Student: The target is a bacterial kinase, with this sequence: MRLEKVQDALKRKKIEYSYTEEDGCGSIDFMFRGVRYHVWEYEDNGWGVEANLRNAGRSEEIEGDYDTILSEEILSWPDMIS

The starting minibinder is: MRLIRPIAKEDFTGEYHLAALFRDDDGRLIRREVPITEEEFLYWKELVREKRYTYDMIMNFLEEKQ

A model of the two together, with the target as the first chain:
């Protein structure tokens, strides 16, 4: 199981998501307030994700402790539809 | 450009996709994703699981679907 903090954050916010894992890399896809989001792990001389949770919905790669970084982003999201 | 990983997935709406992450010559990460049928999903899921794919197989399929 990968991206456990991101998964826990999504569960706490009651956001439905799909999780797949292939070759030790996790991938998460979900919709929140009409927007499609993704967090896709990769390993290429180090671990990272391609995700669009931040950066005004633009795709970015994040290295380092991306599980914590992105879980905190999700937990910061308002509970109401805007 | 080189292939980092393909991803055969079913999304939360029950739709199937083949996606892939690439690294270009400038070091940029490139994401490609196309919708596929259930039959295509079962095919690619098995190839991905067994690592029986190549860059050309993935790229040619993605280009054909565009």

Tutor: All structures and binding effects here are computed estimates, which only experiments could confirm.

Student: What does Val48→Ile do to the binder?

Tutor: The predicted effect is neutral. Either side chain rests against the target's Glu22 from the first helix, so the extra carbon finds no new partner. The starting design remains the baseline.

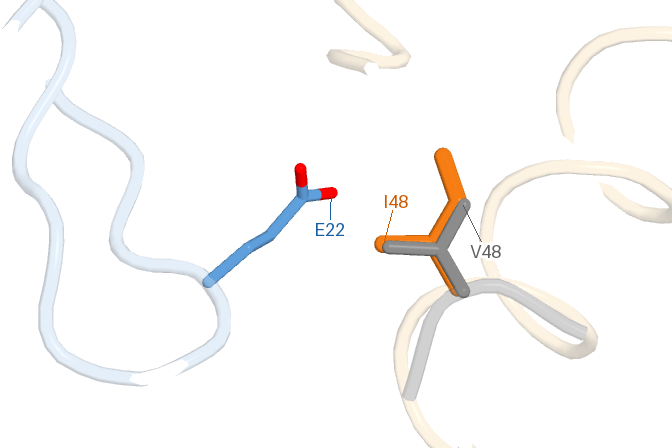
Val48→Ile beside Glu22, with the old side chain in gray, the new one in orange and target residues in blue. Only one of the repeated predictions is pictured each time, with dashes for its possible hydrogen bonds; the text goes by what most predictions agree on, which may be fewer bonds.

Student: And Phe12→Leu/Glu15→Lys?

Tutor: The pair is computed to be neutral and is not kept. In its loop, Leu12 trades the target's Phe30 and Met31 for Glu16, Tyr17 and Ser18. Glu15 only grazes the target's Arg36, and lysine has no lasting contact.

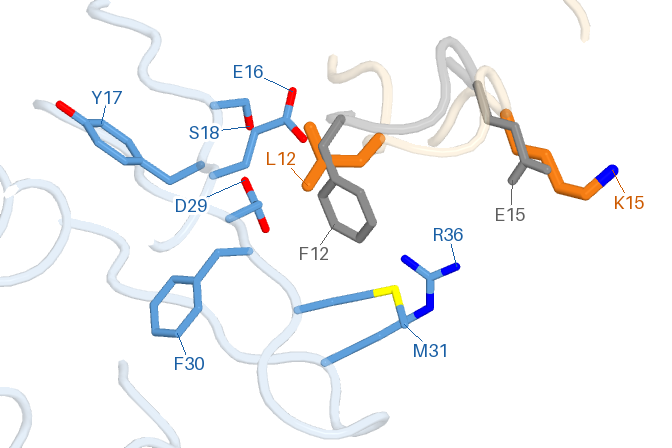
Phe12→Leu/Glu15→Lys with target residues including Glu16, Tyr17, Ser18, Phe30, Met31 and Arg36.

Student: What about Ile7→Leu, in the first strand?

Tutor: No real change is predicted, so isoleucine stays. Leucine still lies against the target's Trp40 and also reaches Thr20, but binder Arg5 loses its salt bridge to target Glu22. The gain and loss may cancel.

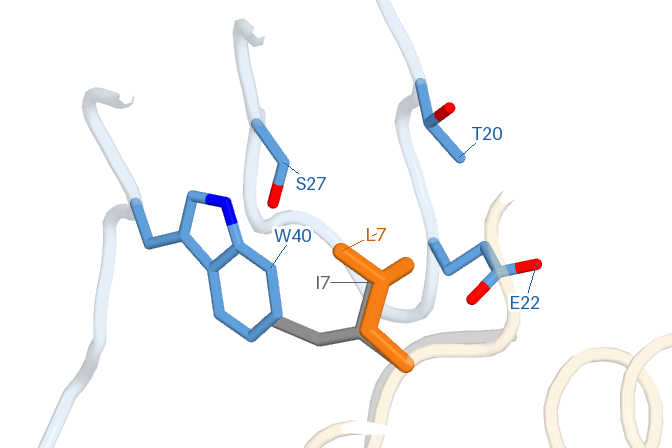
Ile7→Leu near the target's Thr20, Glu22, Ser27 and Trp40.

Student: How does Arg5→His fare?

Tutor: It is computed to be neutral, leaving the baseline as it is. Histidine keeps the contact with target Cys25 and the hydrogen bond to Glu41's backbone, but gives up the Glu22 salt bridge and Ser27 hydrogen bond. Those two links seem dispensable here.

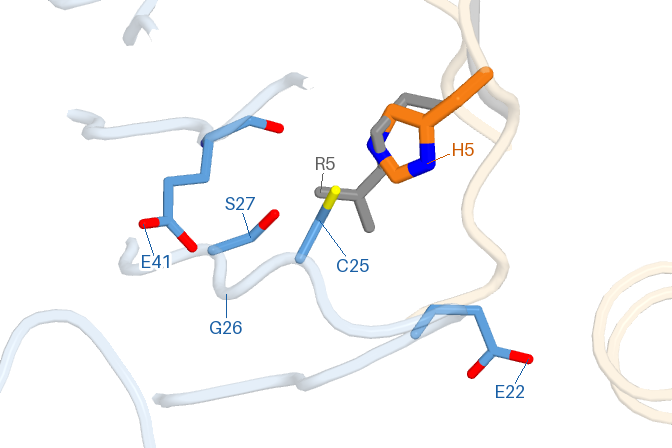
Arg5→His among the target's Glu22, Cys25, Ser27 and Glu41.

Student: What happens with Phe12→Val?

Tutor: The predicted effect is positive, making this the new baseline. Valine leaves the target's Phe30, keeps Met31 and adds Glu16 and Tyr17, while binder Glu10 gains a backbone hydrogen bond to target Ser18. A compact side chain may let the neighboring strand settle closer.

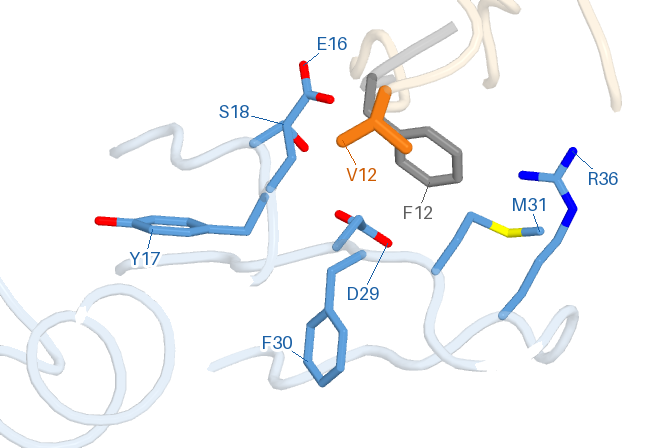
Phe12→Val with the target's Glu16, Tyr17, Ser18, Phe30 and Met31.

Student: And Ala8→Asn on top of that?

Tutor: It is computed to be favorable and joins the baseline. Alanine only brushes the target's Glu22, whereas Asn8 forms a backbone hydrogen bond with it. Binder Val12 also shifts from target Met31 to Ser18. I infer a better fit between the strand edges.

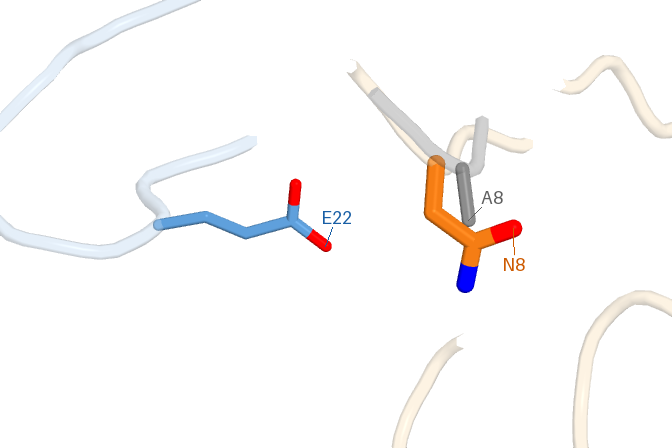
Ala8→Asn next to the target's Glu22.

Student: What does Leu21→Ala do?

Tutor: Its predicted effect is strongly negative, so leucine stays. From the second strand, leucine spans the target's Trp40, Tyr42 and Glu50, while alanine reaches only Trp40. Binder Ile4 and Arg5 also lose Tyr42, suggesting that leucine's bulk supports the packing around these rings.

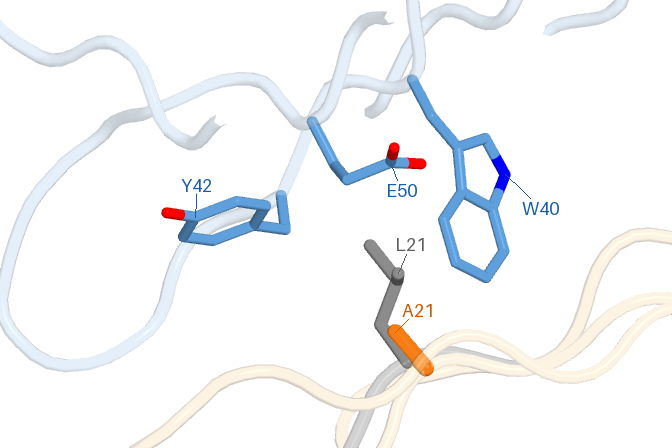
Leu21→Ala facing the target's Trp40, Tyr42 and Glu50.

Student: How about Lys51→Leu?

Tutor: That is computed to be highly unfavorable and is dropped. This loop lysine lies against the target's Asp23 and forms a salt bridge, which leucine cannot do. The lost charge may be the cause, but the variant has no reliable modelled position on the target.

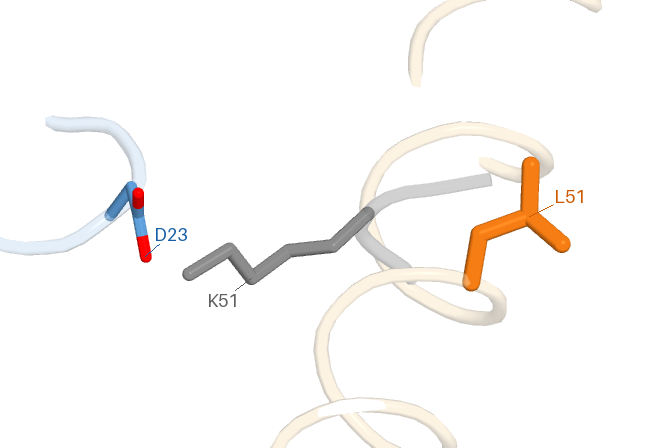
Lys51→Leu with the target's Asp23.

Student: And Arg2→Tyr?

Tutor: The predicted effect is large and negative, so arginine remains. It pairs with the target's Asp44 from the start of the first strand. Uncharged tyrosine cannot replace that salt bridge, though with the binder's placement now uncertain, this explanation is tentative.

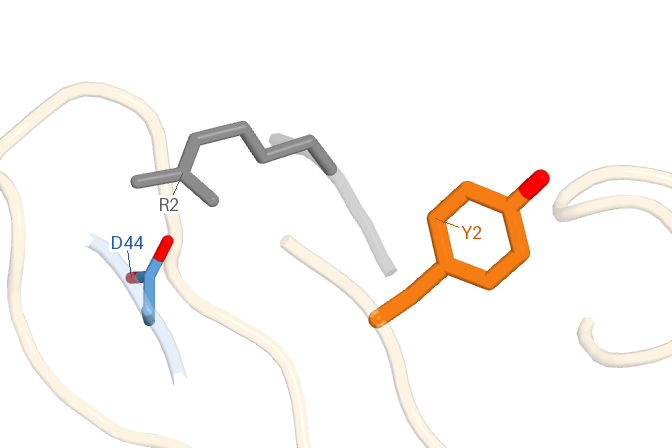
Arg2→Tyr near the target's Asp44, with the variant overlaid on the earlier design's pose.

Student: What comes of Val12→Asn?

Tutor: It is computed to be unfavorable, and valine stays. Asparagine hydrogen-bonds to the backbones of target Glu16 and Met31 and touches Tyr17 and Phe30, but loses Ser18. Shielding a polar amide from water may cost more than those bonds return.

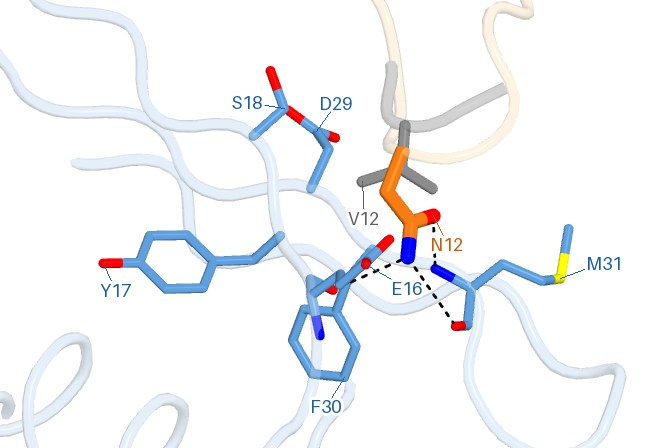
Val12→Asn among the target's Glu16, Tyr17, Ser18, Phe30 and Met31.

Student: What does the Glu10→Pro round show?

Tutor: A negative predicted effect, so it is set aside. Proline touches the target's Thr20, but the backbone hydrogen bond to Ser18 disappears, and binder Leu21 loses target Trp40. Proline has no backbone NH and restricts the chain, which probably suits this strand poorly.

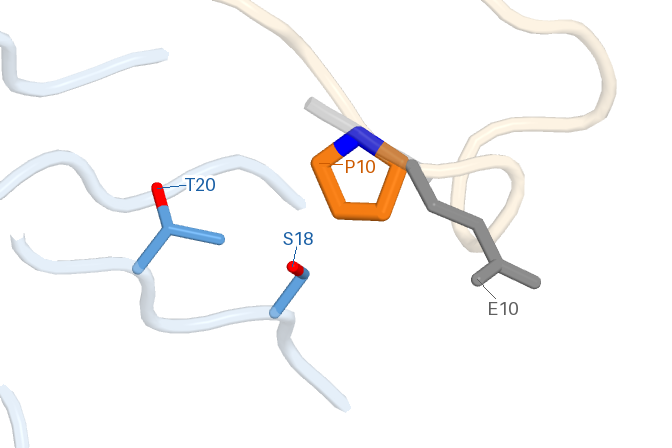
Glu10→Pro beside the target's Ser18 and Thr20.

Student: And Arg23→Phe?

Tutor: It is computed to be very unfavorable and is not adopted. From the second strand, arginine forms salt bridges to the target's Asp44 and Glu61. Phenylalanine leans on Tyr42 and Asp44, but that packing apparently cannot replace a positive charge between two acids.

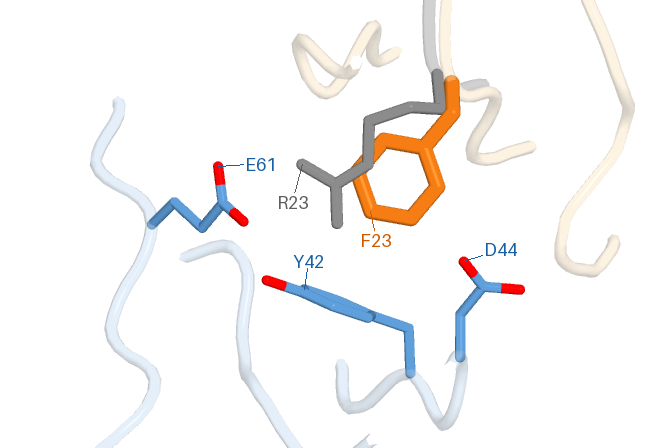
Arg23→Phe with the target's Tyr42, Asp44 and Glu61.

Student: How does Leu21→Ala/Val48→Met turn out?

Tutor: The predicted effect is strongly negative, and the baseline stands. Met48 touches the target's Glu22 just as valine does, while Ala21 holds none of leucine's contacts with Trp40, Tyr42 and Glu50. Alanine is the likely cause, since it also does badly alone.

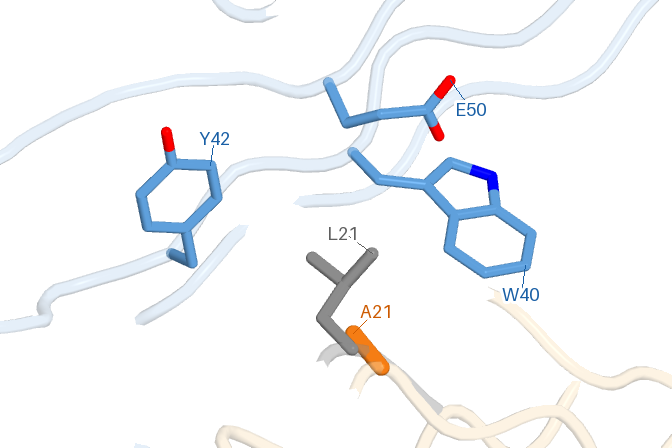
Leu21→Ala opposite the target's Trp40, Tyr42 and Glu50.

Student: What about Ile4→Arg?

Tutor: This mutation is computed to be highly unfavorable, so isoleucine stays. It nestles against the target's Tyr42 and Asp44, whereas the arginine variant yields no dependable arrangement. Despite the nearby acids, this spot may need a compact nonpolar side chain.

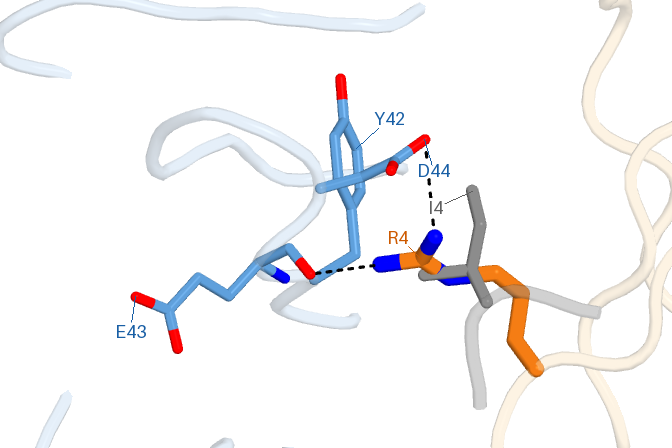
Ile4→Arg near the target's Tyr42, Glu43 and Asp44.

Student: And Arg5→Glu/Glu33→Asp?

Tutor: Together they have a large negative predicted effect and are discarded. Glu5 loses arginine's links to target Glu22, Ser27, Glu41 and Tyr42, only skimming Cys25 and Trp40. In the third strand, the shorter Asp33 loses its hold on Trp40. Since histidine is tolerated at position 5, repulsion from the target's acids is plausible, but neither mutation is tested alone.

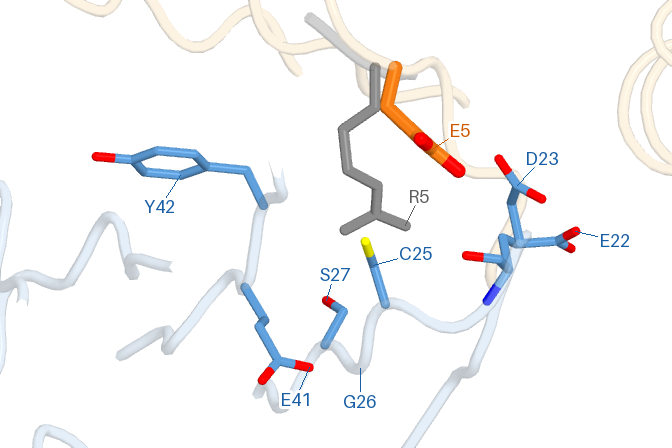
Arg5→Glu among target residues including Glu22, Cys25, Ser27, Glu41 and Tyr42.

Student: What does Lys51→Arg do?

Tutor: It is computed to be neutral, and lysine is retained. Arginine preserves both the packing and the salt bridge with target Asp23. Taken with the leucine result, this suggests that either positive side chain serves.

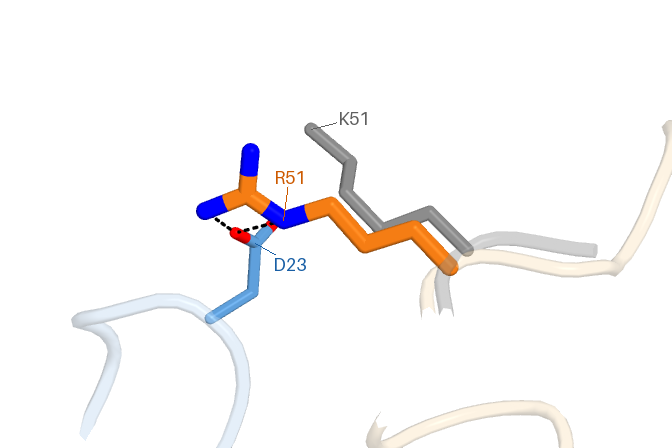
Lys51→Arg beside the target's Asp23.

Student: And Glu10→Val?

Tutor: The predicted effect is neutral, so the baseline is unchanged. Unlike proline, valine keeps the backbone hydrogen bond to target Ser18. The main chain seems to be what matters here.

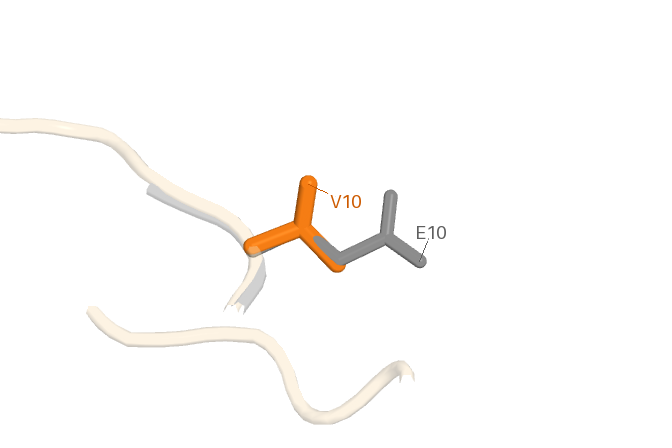
Glu10→Val, with no target residue near enough to be drawn.

Student: What happens with Thr13→Leu/Pro35→Arg?

Tutor: The pair is computed to be favorable and becomes the baseline. Loop position 13 only grazes the target's Arg36 before and after, and position 35, in the third strand, has no lasting target contact either way. The contacts do not explain the gain, and neither mutation can be credited alone.

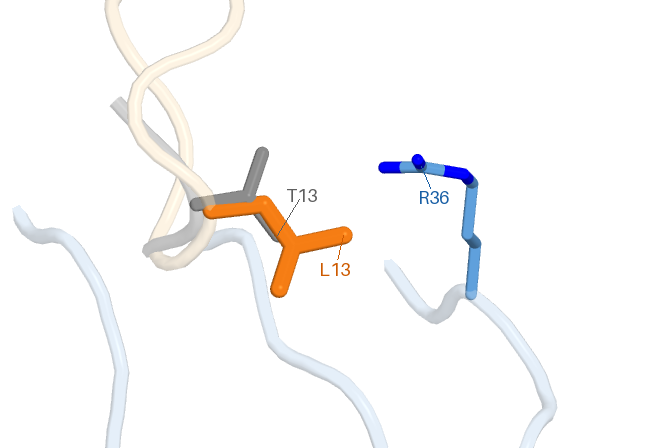
Thr13→Leu near the target's Arg36.

Student: How about Ile4→Leu/Arg23→Ser?

Tutor: The predicted effect is strongly negative, so both are left out. Leu4 keeps the contacts with target Tyr42 and Asp44, but Ser23 loses the salt bridges to Asp44 and Glu61. That loss is the likelier cause, echoing the phenylalanine result, although leucine may contribute.

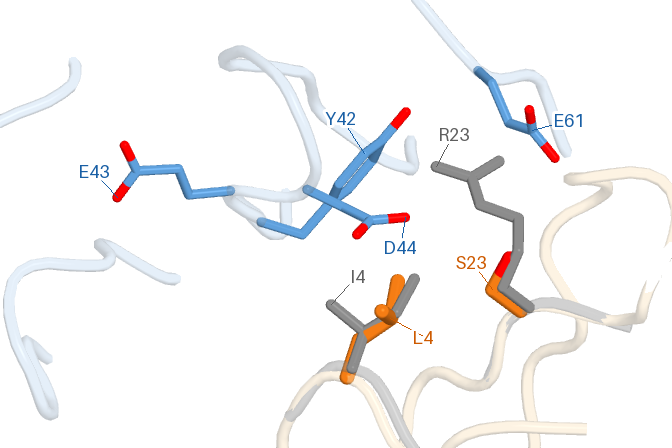
Ile4→Leu/Arg23→Ser with the target's Tyr42, Glu43, Asp44 and Glu61.

Student: Which design is best overall?

Tutor: The one carrying Ala8→Asn/Phe12→Val/Thr13→Leu/Pro35→Arg, which is predicted to be far better than the start and has a confidently modelled interface: MRLIRPINKEDVLGEYHLAALFRDDDGRLIRREVRITEEEFLYWKELVREKRYTYDMIMNFLEEKQ

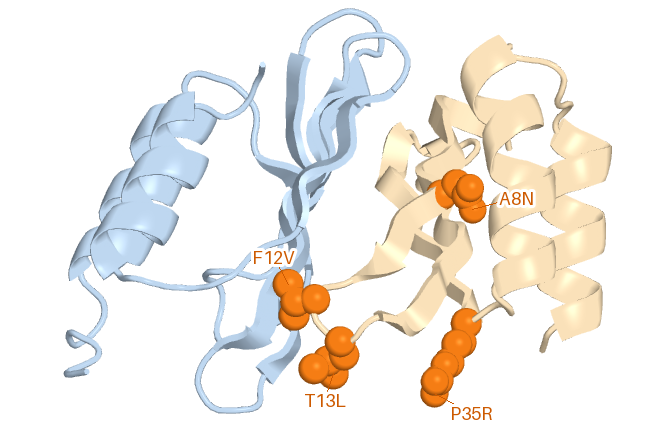
The final complex, with the target in pale blue, the binder in pale orange and side chains that differ from the start as orange spheres.

Student: So what does this target want from a binder?

Tutor: The predictions favor nonpolar packing on its Trp40 and Tyr42, supplied by binder Leu21, Ile4 and Ile7. Around that, they favor positive side chains facing its acids: binder Arg2 at Asp44, Arg23 at Asp44 and Glu61, and lysine or arginine at position 51 for Asp23. Binder Lys9, Arg31 and Asp11 also pair with target Asp29, Glu50 and Arg36 respectively, though they are never varied.

Along the edge, the predictions favor backbone hydrogen bonds from binder Asn8 and position 10 to target Glu22 and Ser18, with a small nonpolar valine at 12. They argue against shrinking Leu21, removing the charges at 2, 23 or 51, and placing arginine at 4, proline at 10, asparagine at 12 or, less certainly, an acid at 5.